# Shaping a minibinder for a GreA/GreB C-terminal domain

The binder covers a surface of long loops, bordered by strands and helical residues, where exposed backbone and charged groups lie beside a hydrophobic patch. It belongs to a transcription elongation factor GreA/GreB C-terminal domain-containing protein from Microbacteriaceae. All structures and binding outcomes here are computed, not measured at the bench.

Target sequence: MTTESVWMPPRALALLIEELAVLASRPNPDAVTAERIRELRKTLSQAEASIKPDDGLVEPGMRITAMLSGDTRATVFLLGERELVSLDPAVEVDVYSPSSPMGQAIIGSHVGDTVAYTTPSDVSIRIEILAAVPYTGGR

Starting binder, 90 residues: MRVTVYDPYGIPYILEVESKVPGLDPSKVEVEVTIRREPDGTYKLIIDVWEEGYPKEAFTFLYKVDEPTEEDIVFHINEALRKFYILYIR

Co-folded model of the target and the binder:
Amino acid sequence: MTTESVWMPPRALALLIEELAVLASRPNPDAVTAERIRELRKTLSQAEASIKPDDGLVEPGMRITAMLSGDTRATVFLLGERELVSLDPAVEVDVYSPSSPMGQAIIGSHVGDTVAYTTPSDVSIRIEILAAVPYTGGR
Amino acid sequence: MRVTVYDPYGIPYILEVESKVPGLDPSKVEVEVTIRREPDGTYKLIIDVWEEGYPKEAFTFLYKVDEPTEEDIVFHINEALRKFYILYIR
């Protein structure tokens, strides 16, 4: 099912929950604080921070190893929303956006698949999924 | 190109960087660097790269450095631009 959930590292979720708890405990918030509370509630209503299954499925929350056509080195990255992943300082791997052309193309593929996507400059790139494992922190 | 760099205290400054990536149009790409001091005394360069107008499609590249000298920052910006070109523009 296409869902409105947005994956983020567990530490990022914990930090957002803590911020909301602090802000919401204050009486009579000003307009800026009230807007932040509203924003946090929306984000948290969509949040998912589970460790993904080790099933080789490419989805946000997975660490991907991929080979682009024409390259001699694999690329390793966490597939995730940059702004949410950046909240967790323990992340030490590159982060590529699920909403990018590459991200949209590879979501739903599995280890062993080769997928094509078209760049904004109208170039077709093929990418082979070499590994997809749950991200659990670090590198 | 003009790159905003946030120092370890969160203070922004502008760095002029020459792209060394052949074929990359620097007017179509935006770069932002955040320098974070790590508990072990090293630093992390957090380099966000995106096509102008599409910040939510950003790619983030991470580099560990002992000291965030201007030379190290410029070098890693170009490494990030090269990766971005391969992944997004090429």
């Amino acid at each position: 099912m296409t869902t409105e959930s947005v994956w983020m590292p567990p530490r990022a979720l914990a930090l957002l929950i803590e911020e909301l708890a602090v802000l919401a405990s204050r009486p009579n918030p000003d307009a800026v604080t009230a807007e932040r509370i509203r924003e946090l509630r929306k984000t948290l209503s969509q949040a998912e921070a589970s460790i993904k299954p080790d099933d080789g499925l490419v989805e946000p929350g997975m660490r991907i190893t991929a080979m682009l056509s024409g390259d001699t080195r694999a690329t390793v990255f966490l597939l995730g929303e940059r702004e949410l992943v950046s909240l967790d300082p323990a992340v030490e791997v590159d982060v590529y956006s699920p909403s990018s052309p590459m991200g949209q193309a590879i979501i739903g593929s599995h280890v062993g698949d080769t997928v094509a996507y078209t760049t904004p400059s109208d170039v077709s790139i093929r990418i082979e999924i070499l590994a997809a494992v749950p991200y659990t922190g670090g590198r | 190109m003009r790159v905003t760099v946030y120092d370890p205290y969160g203070i922004p400054y502008i760095l002029e960087v020459e792209s060394k990536v052949p074929g990359l149009d620097p007017s179509k790409v935006e770069v932002e660097v955040t320098i974070r001091r790590e508990p072990d005394g090293t630093y992390k360069l957090i380099i966000d790269v995106w096509e102008e107008g599409y910040p939510k499609e950003a790619f983030t590249f991470l580099y560990k450095v002992d000291e965030p000298t201007e030379e190290d920052i410029v070098f890693h910006i170009n490494e990030a631009l090269r990766k971005f070109y391969i992944l997004y523009i090429r």

Each trial edits the parent sequence, meaning the best design so far. Residues belong to the binder unless marked as the target's.

## 1. T60Y/R90V

Strand residue T60 pairs backbones with target V95. Terminal R90 forms a salt bridge with target D71 and hydrogen-bonds to the backbone of target S69. What happens with T60Y/R90V?

Prediction: The variant scores far below the parent sequence and has no reliable placement on the target. Valine cannot supply arginine's charge or reach, which may be enough to explain the drop.

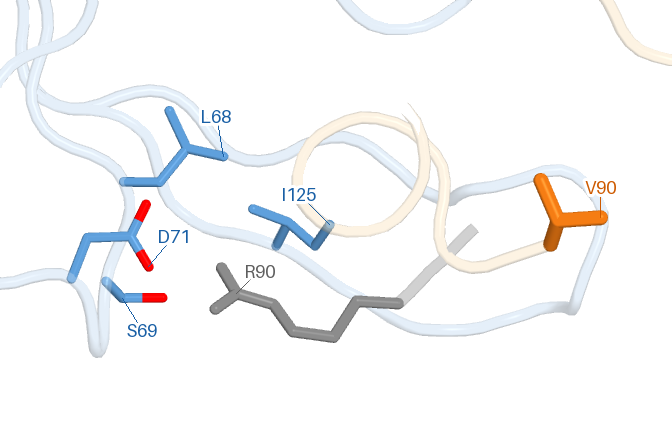
R90V overlaid on the parent's pose, with the old side chain gray, the new one orange, and target L68, S69, D71 and I125 blue. In every panel, a dashed line is a polar contact in that particular model; the discussion ignores those that don't recur across predictions.

## 2. T60W/R90I

Does T60W/R90I, with larger replacements for the same partners of target V95 and D71, fare differently?

Prediction: This pair also scores far below the parent sequence, with its pose unresolved. Isoleucine is uncharged too, and tryptophan may crowd the paired backbones, though the effects cannot be separated.

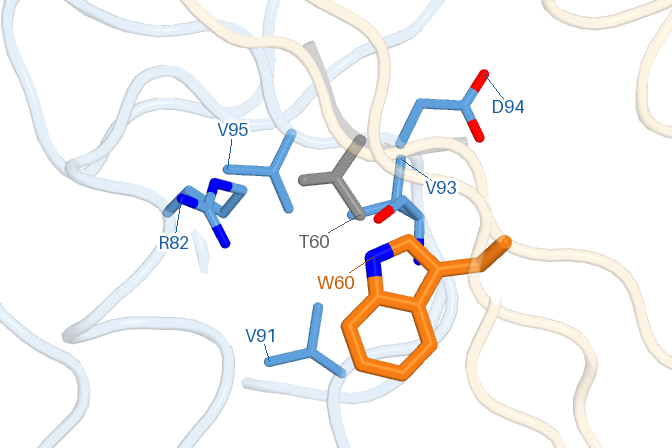
T60W overlaid on the parent's pose near target R82, V93 and V95.

## 3. F61M

F61, next along the strand, rests against target D94 and Y96. Can the flexible hydrophobic chain of F61M stand in for its ring?

Prediction: Methionine scores far below phenylalanine, and no dependable complex emerges. A flat, rigid ring probably fits against target Y96 better.

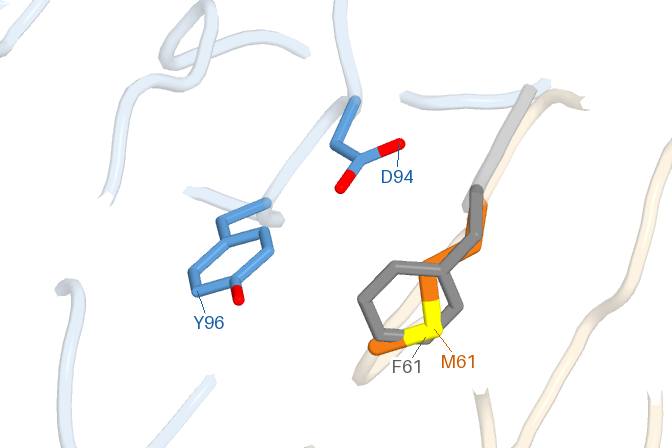
F61M beside target D94 and Y96.

## 4. L62K

Strand residue L62 lies against target V91, E92 and V93, and its backbone bonds to target D94. How does L62K suit these mixed neighbors?

Prediction: It scores far below the parent sequence, leaving the binder's position uncertain. Placing a charge against the valines likely costs more than the nearby acids repay.

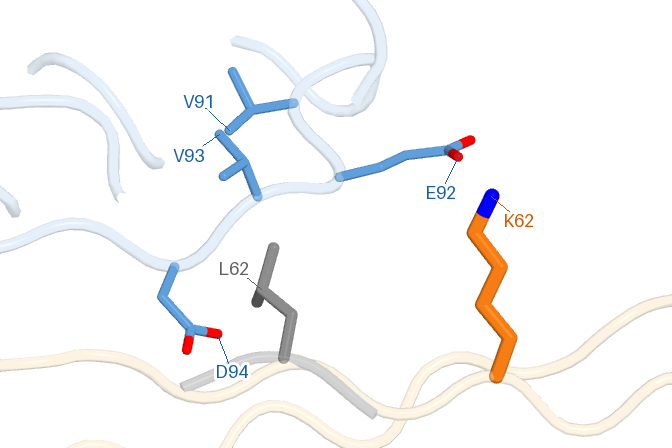
L62K overlaid on the parent's pose among target V91, E92, V93 and D94.

## 5. K56S/F61K

Loop residue K56 bonds through its backbone to target S97, while F61 contacts target D94 and Y96. What does K56S/F61K do?

Prediction: The pair scores below the parent sequence. The S56 backbone bonds to target S97 and S99, and K61 forms a salt bridge with target D94 but leaves target Y96. The new polar contacts may partly offset losing the ring.

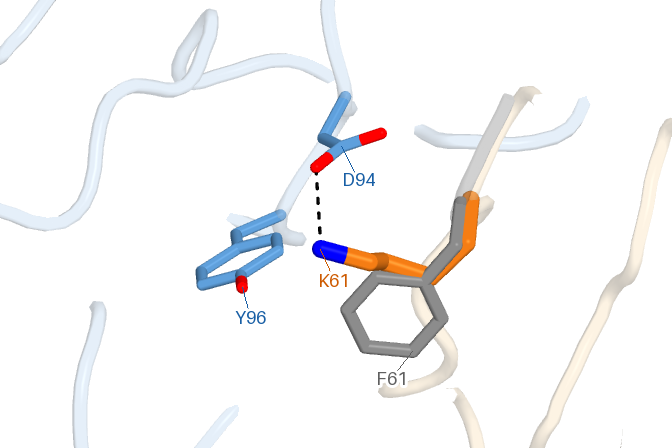
F61K with target D94 and Y96.

## 6. A58I/F59V

Loop residue A58 touches target R82, and strand residue F59 nestles among target Y96, S100 and M102. What if A58I/F59V shifts bulk toward the loop?

Prediction: The result scores far below the parent sequence, without a trustworthy pose. Isoleucine may crowd the loop, valine may fall short of the hydrophobic patch, or both.

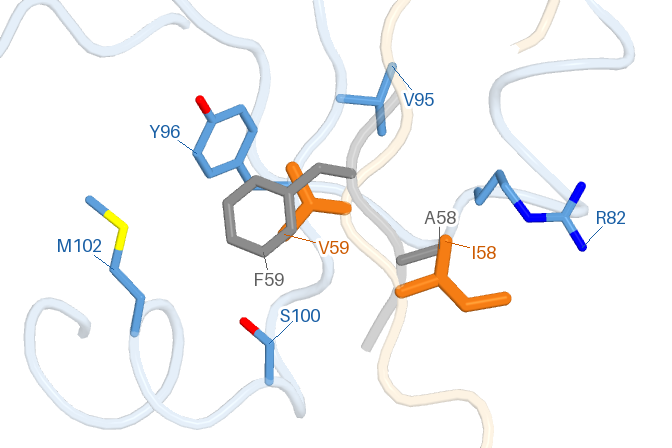
A58I/F59V near target R82, Y96, S100 and M102.

## 7. R36T/L87K

Strand residue R36 touches target P89 and bonds to its backbone. Helix residue L87 meets target L68 and Y96. Where does R36T/L87K land?

Prediction: It scores far below the parent sequence and cannot be placed reliably. Burying lysine among hydrophobic groups is a plausible cause, though losing the arginine could contribute.

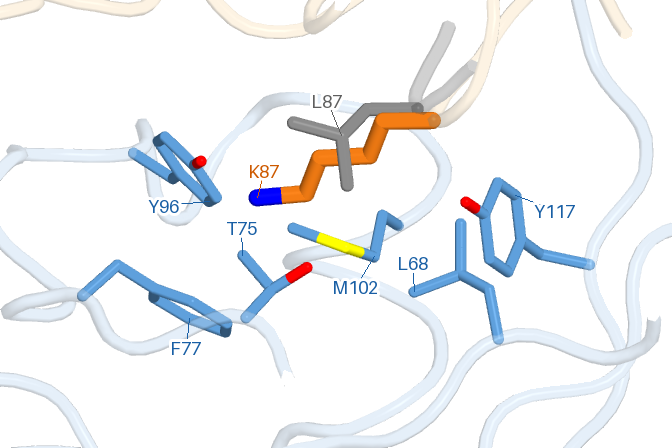
L87K overlaid on the parent's pose among target L68, Y96 and Y117.

## 8. R90V

What if R90V alone replaces the partner of target S69 and D71, leaving T60 intact?

Prediction: Even alone, it scores far below the parent sequence, with no settled pose. The terminus seems to favor a long, positive side chain, so trials 1 and 2 say little about position 60.

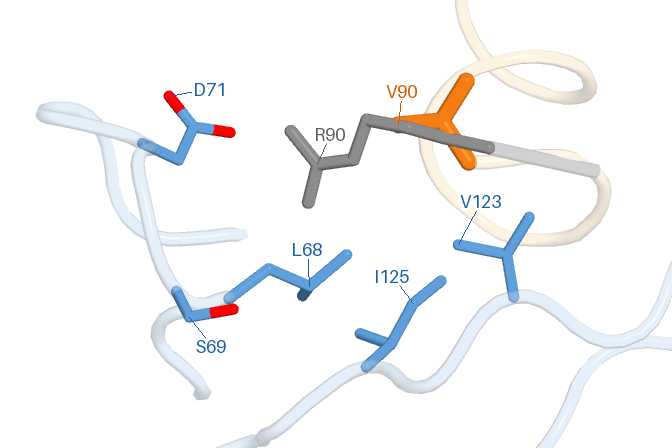
R90V near target S69, D71 and I125.

## 9. A58S

A58S adds just a hydroxyl to the alanine touching target R82. Does so small an edit matter?

Prediction: Serine scores far below alanine, and the arrangement of the complex is unclear. There may be too little room here, or no partner for the hydroxyl.

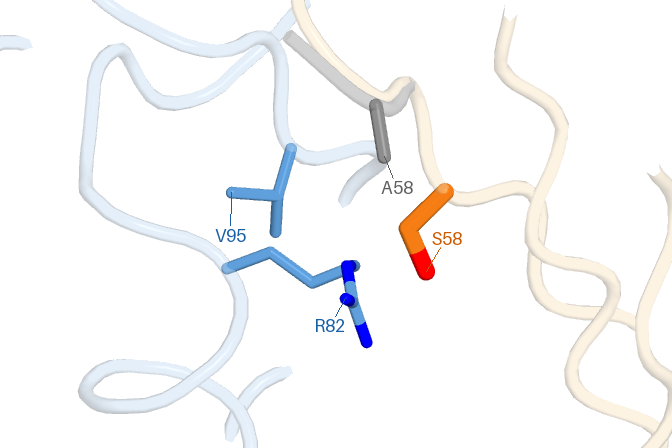
A58S overlaid on the parent's pose beside target R82 and V95.

## 10. F59Y/L62P

F59 contacts target Y96, S100 and M102, while the L62 backbone bonds to target D94. How does their strand take F59Y/L62P?

Prediction: The variant scores far below the parent sequence and lacks a convincing pose. Proline has no backbone amide hydrogen and probably disrupts the strand, but tyrosine's share is unknown.

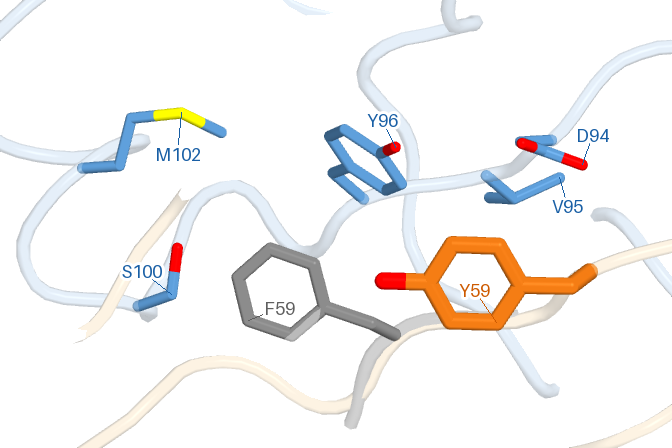
F59Y overlaid on the parent's pose near target Y96, S100 and M102.

## 11. D48K/F59L

Strand residue D48 forms a salt bridge with target R82, and F59 leans on target Y96. What follows from D48K/F59L?

Prediction: Together they score far below the parent sequence, with no reliable contacts to inspect. Lysine likely repels target R82, although the smaller side chain at 59 may also matter.

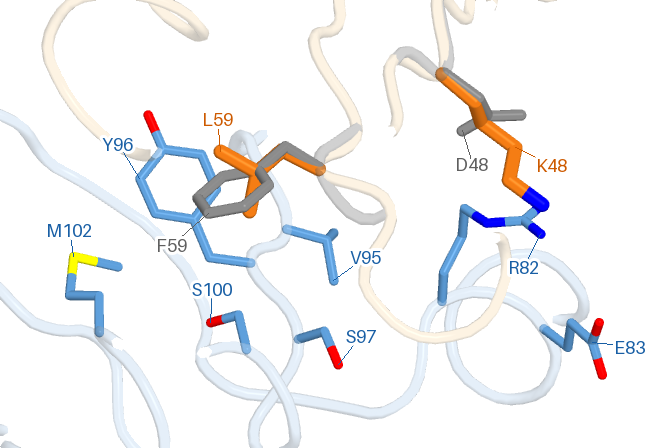
D48K/F59L with target R82, E83, Y96 and M102.

## 12. K64R/I89L

Strand residue K64 has no lasting target contact, and helix residue I89 bonds through its backbone to target S121. Does the conservative pair K64R/I89L change anything?

Prediction: It scores above the parent sequence, and both edits are carried forward. R64 forms a salt bridge with target E92, while L89 keeps the backbone bond. Arginine's reach is the likelier reason, but neither edit is tested alone.

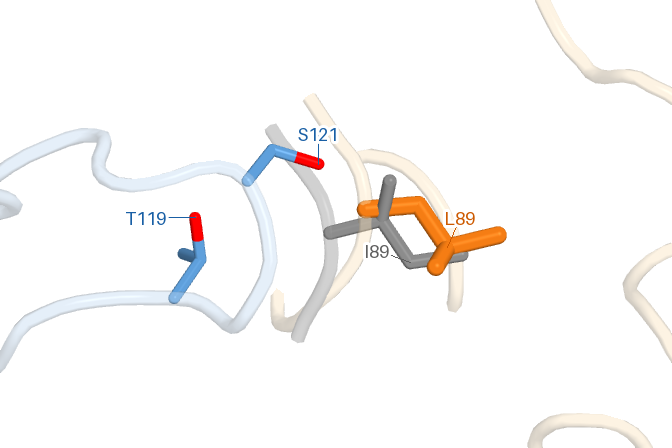
I89L beside target T119 and S121.

## 13. E38M/E51W

On the binder's strands, E38 sits near the like-charged target E92, and E51 grazes target P120. How does E38M/E51W, making both hydrophobic, compare?

Prediction: This variant scores far below the parent sequence, and its placement is doubtful. The old contacts do not explain the loss.

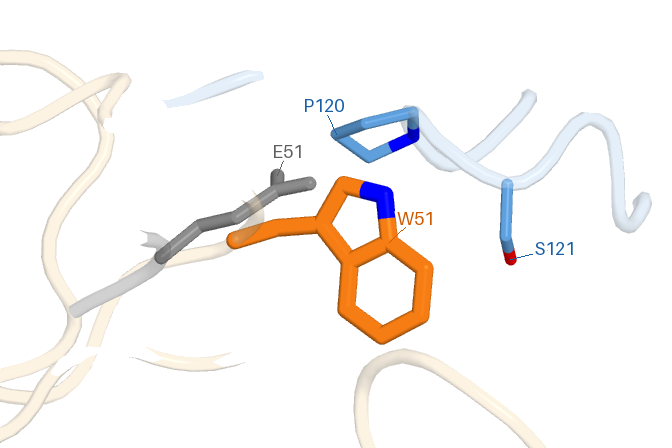
E51W near target P120 and S121.

## 14. D72A/I86L

In the helix, D72 makes no steady contact, and I86 only brushes target L68, D71 and I125. What comes of D72A/I86L?

Prediction: The pair scores above the parent sequence and is kept. Both positions contact the target much as before, while R36, I46 and L62 gain contacts with target V85. The benefit may be indirect, perhaps because alanine and leucine both favor helices.

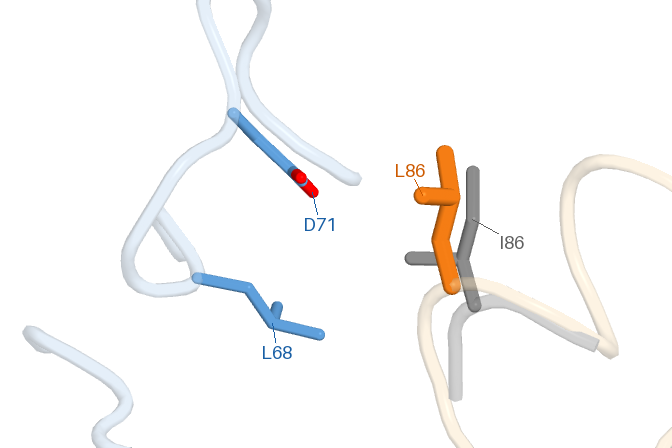
I86L next to target L68 and D71.

## 15. R36Q/F59M

R36 now bonds to the backbone of target V85, and F59 rests on target Y96 and S100. What is the effect of R36Q/F59M?

Prediction: It scores about level with the parent sequence, which stays unchanged. Q36 skims target P89, and M59 still meets target Y96. Methionine appears able to cover enough of this patch, at least alongside Q36.

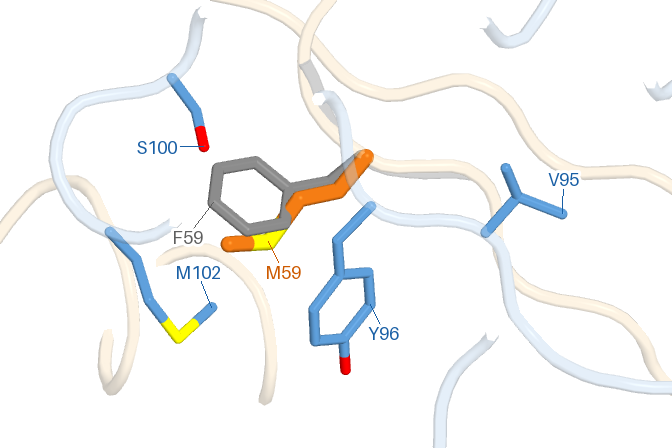
F59M among target Y96, S100 and M102.

## 16. A58G

A58 now pairs backbones with target S97. What happens when A58G removes its methyl group?

Prediction: Glycine scores far above alanine and is carried forward. G58 keeps the pairing, while the P55 and K56 backbones gain bonds to target R82 and S97, respectively. Contacts with target V85 disappear, and R36 bonds to target P89 again. Glycine's small size and flexibility probably let the loop settle closer, consistent with the serine and isoleucine variants.

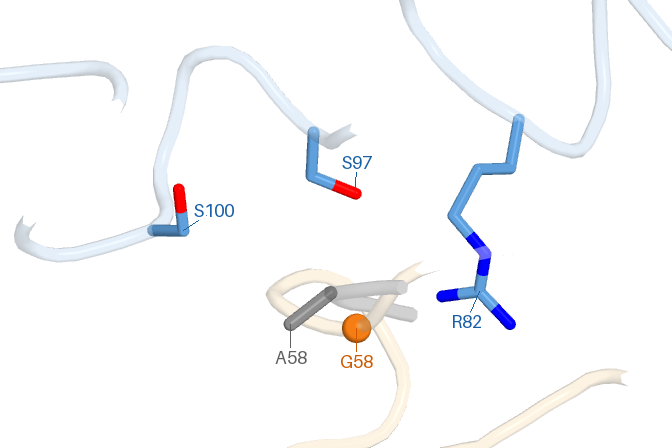
A58G beside target R82, S97 and S100.

## What this target wants from a binder

The best design carries A58G/K64R/D72A/I86L/I89L and scores far above the start in predicted binding.

Final sequence: MRVTVYDPYGIPYILEVESKVPGLDPSKVEVEVTIRREPDGTYKLIIDVWEEGYPKEGFTFLYRVDEPTEEAIVFHINEALRKFYLLYLR

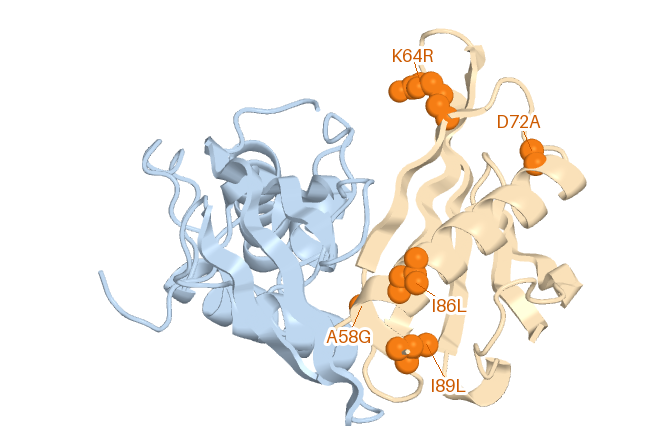
The final complex, with the target pale blue, the binder pale orange, and side chains that differ from the start as orange spheres.

The predictions favor an interface centered on binder positions 58 to 62, whose backbone bonds to target D94, V95 and S97. They prefer glycine at 58, phenylalanine or possibly methionine at 59, an aromatic ring at 61 and leucine at 62. From the helix, L87 adds hydrophobic cover over target L68 and Y96, and Y88 over target P101 and P120.

Around this center, the favored design pairs D48 with target R82 and R64 with target E92. Arginine is also preferred at 90, although in the final model it contacts target T119 and I125 instead of target D71. The predictions argue against enlarging position 58, removing the ring at 61 or putting lysine at 62. Proline at 62 and lysine at 48 or 87 also look unfavorable, though that evidence comes only from paired edits.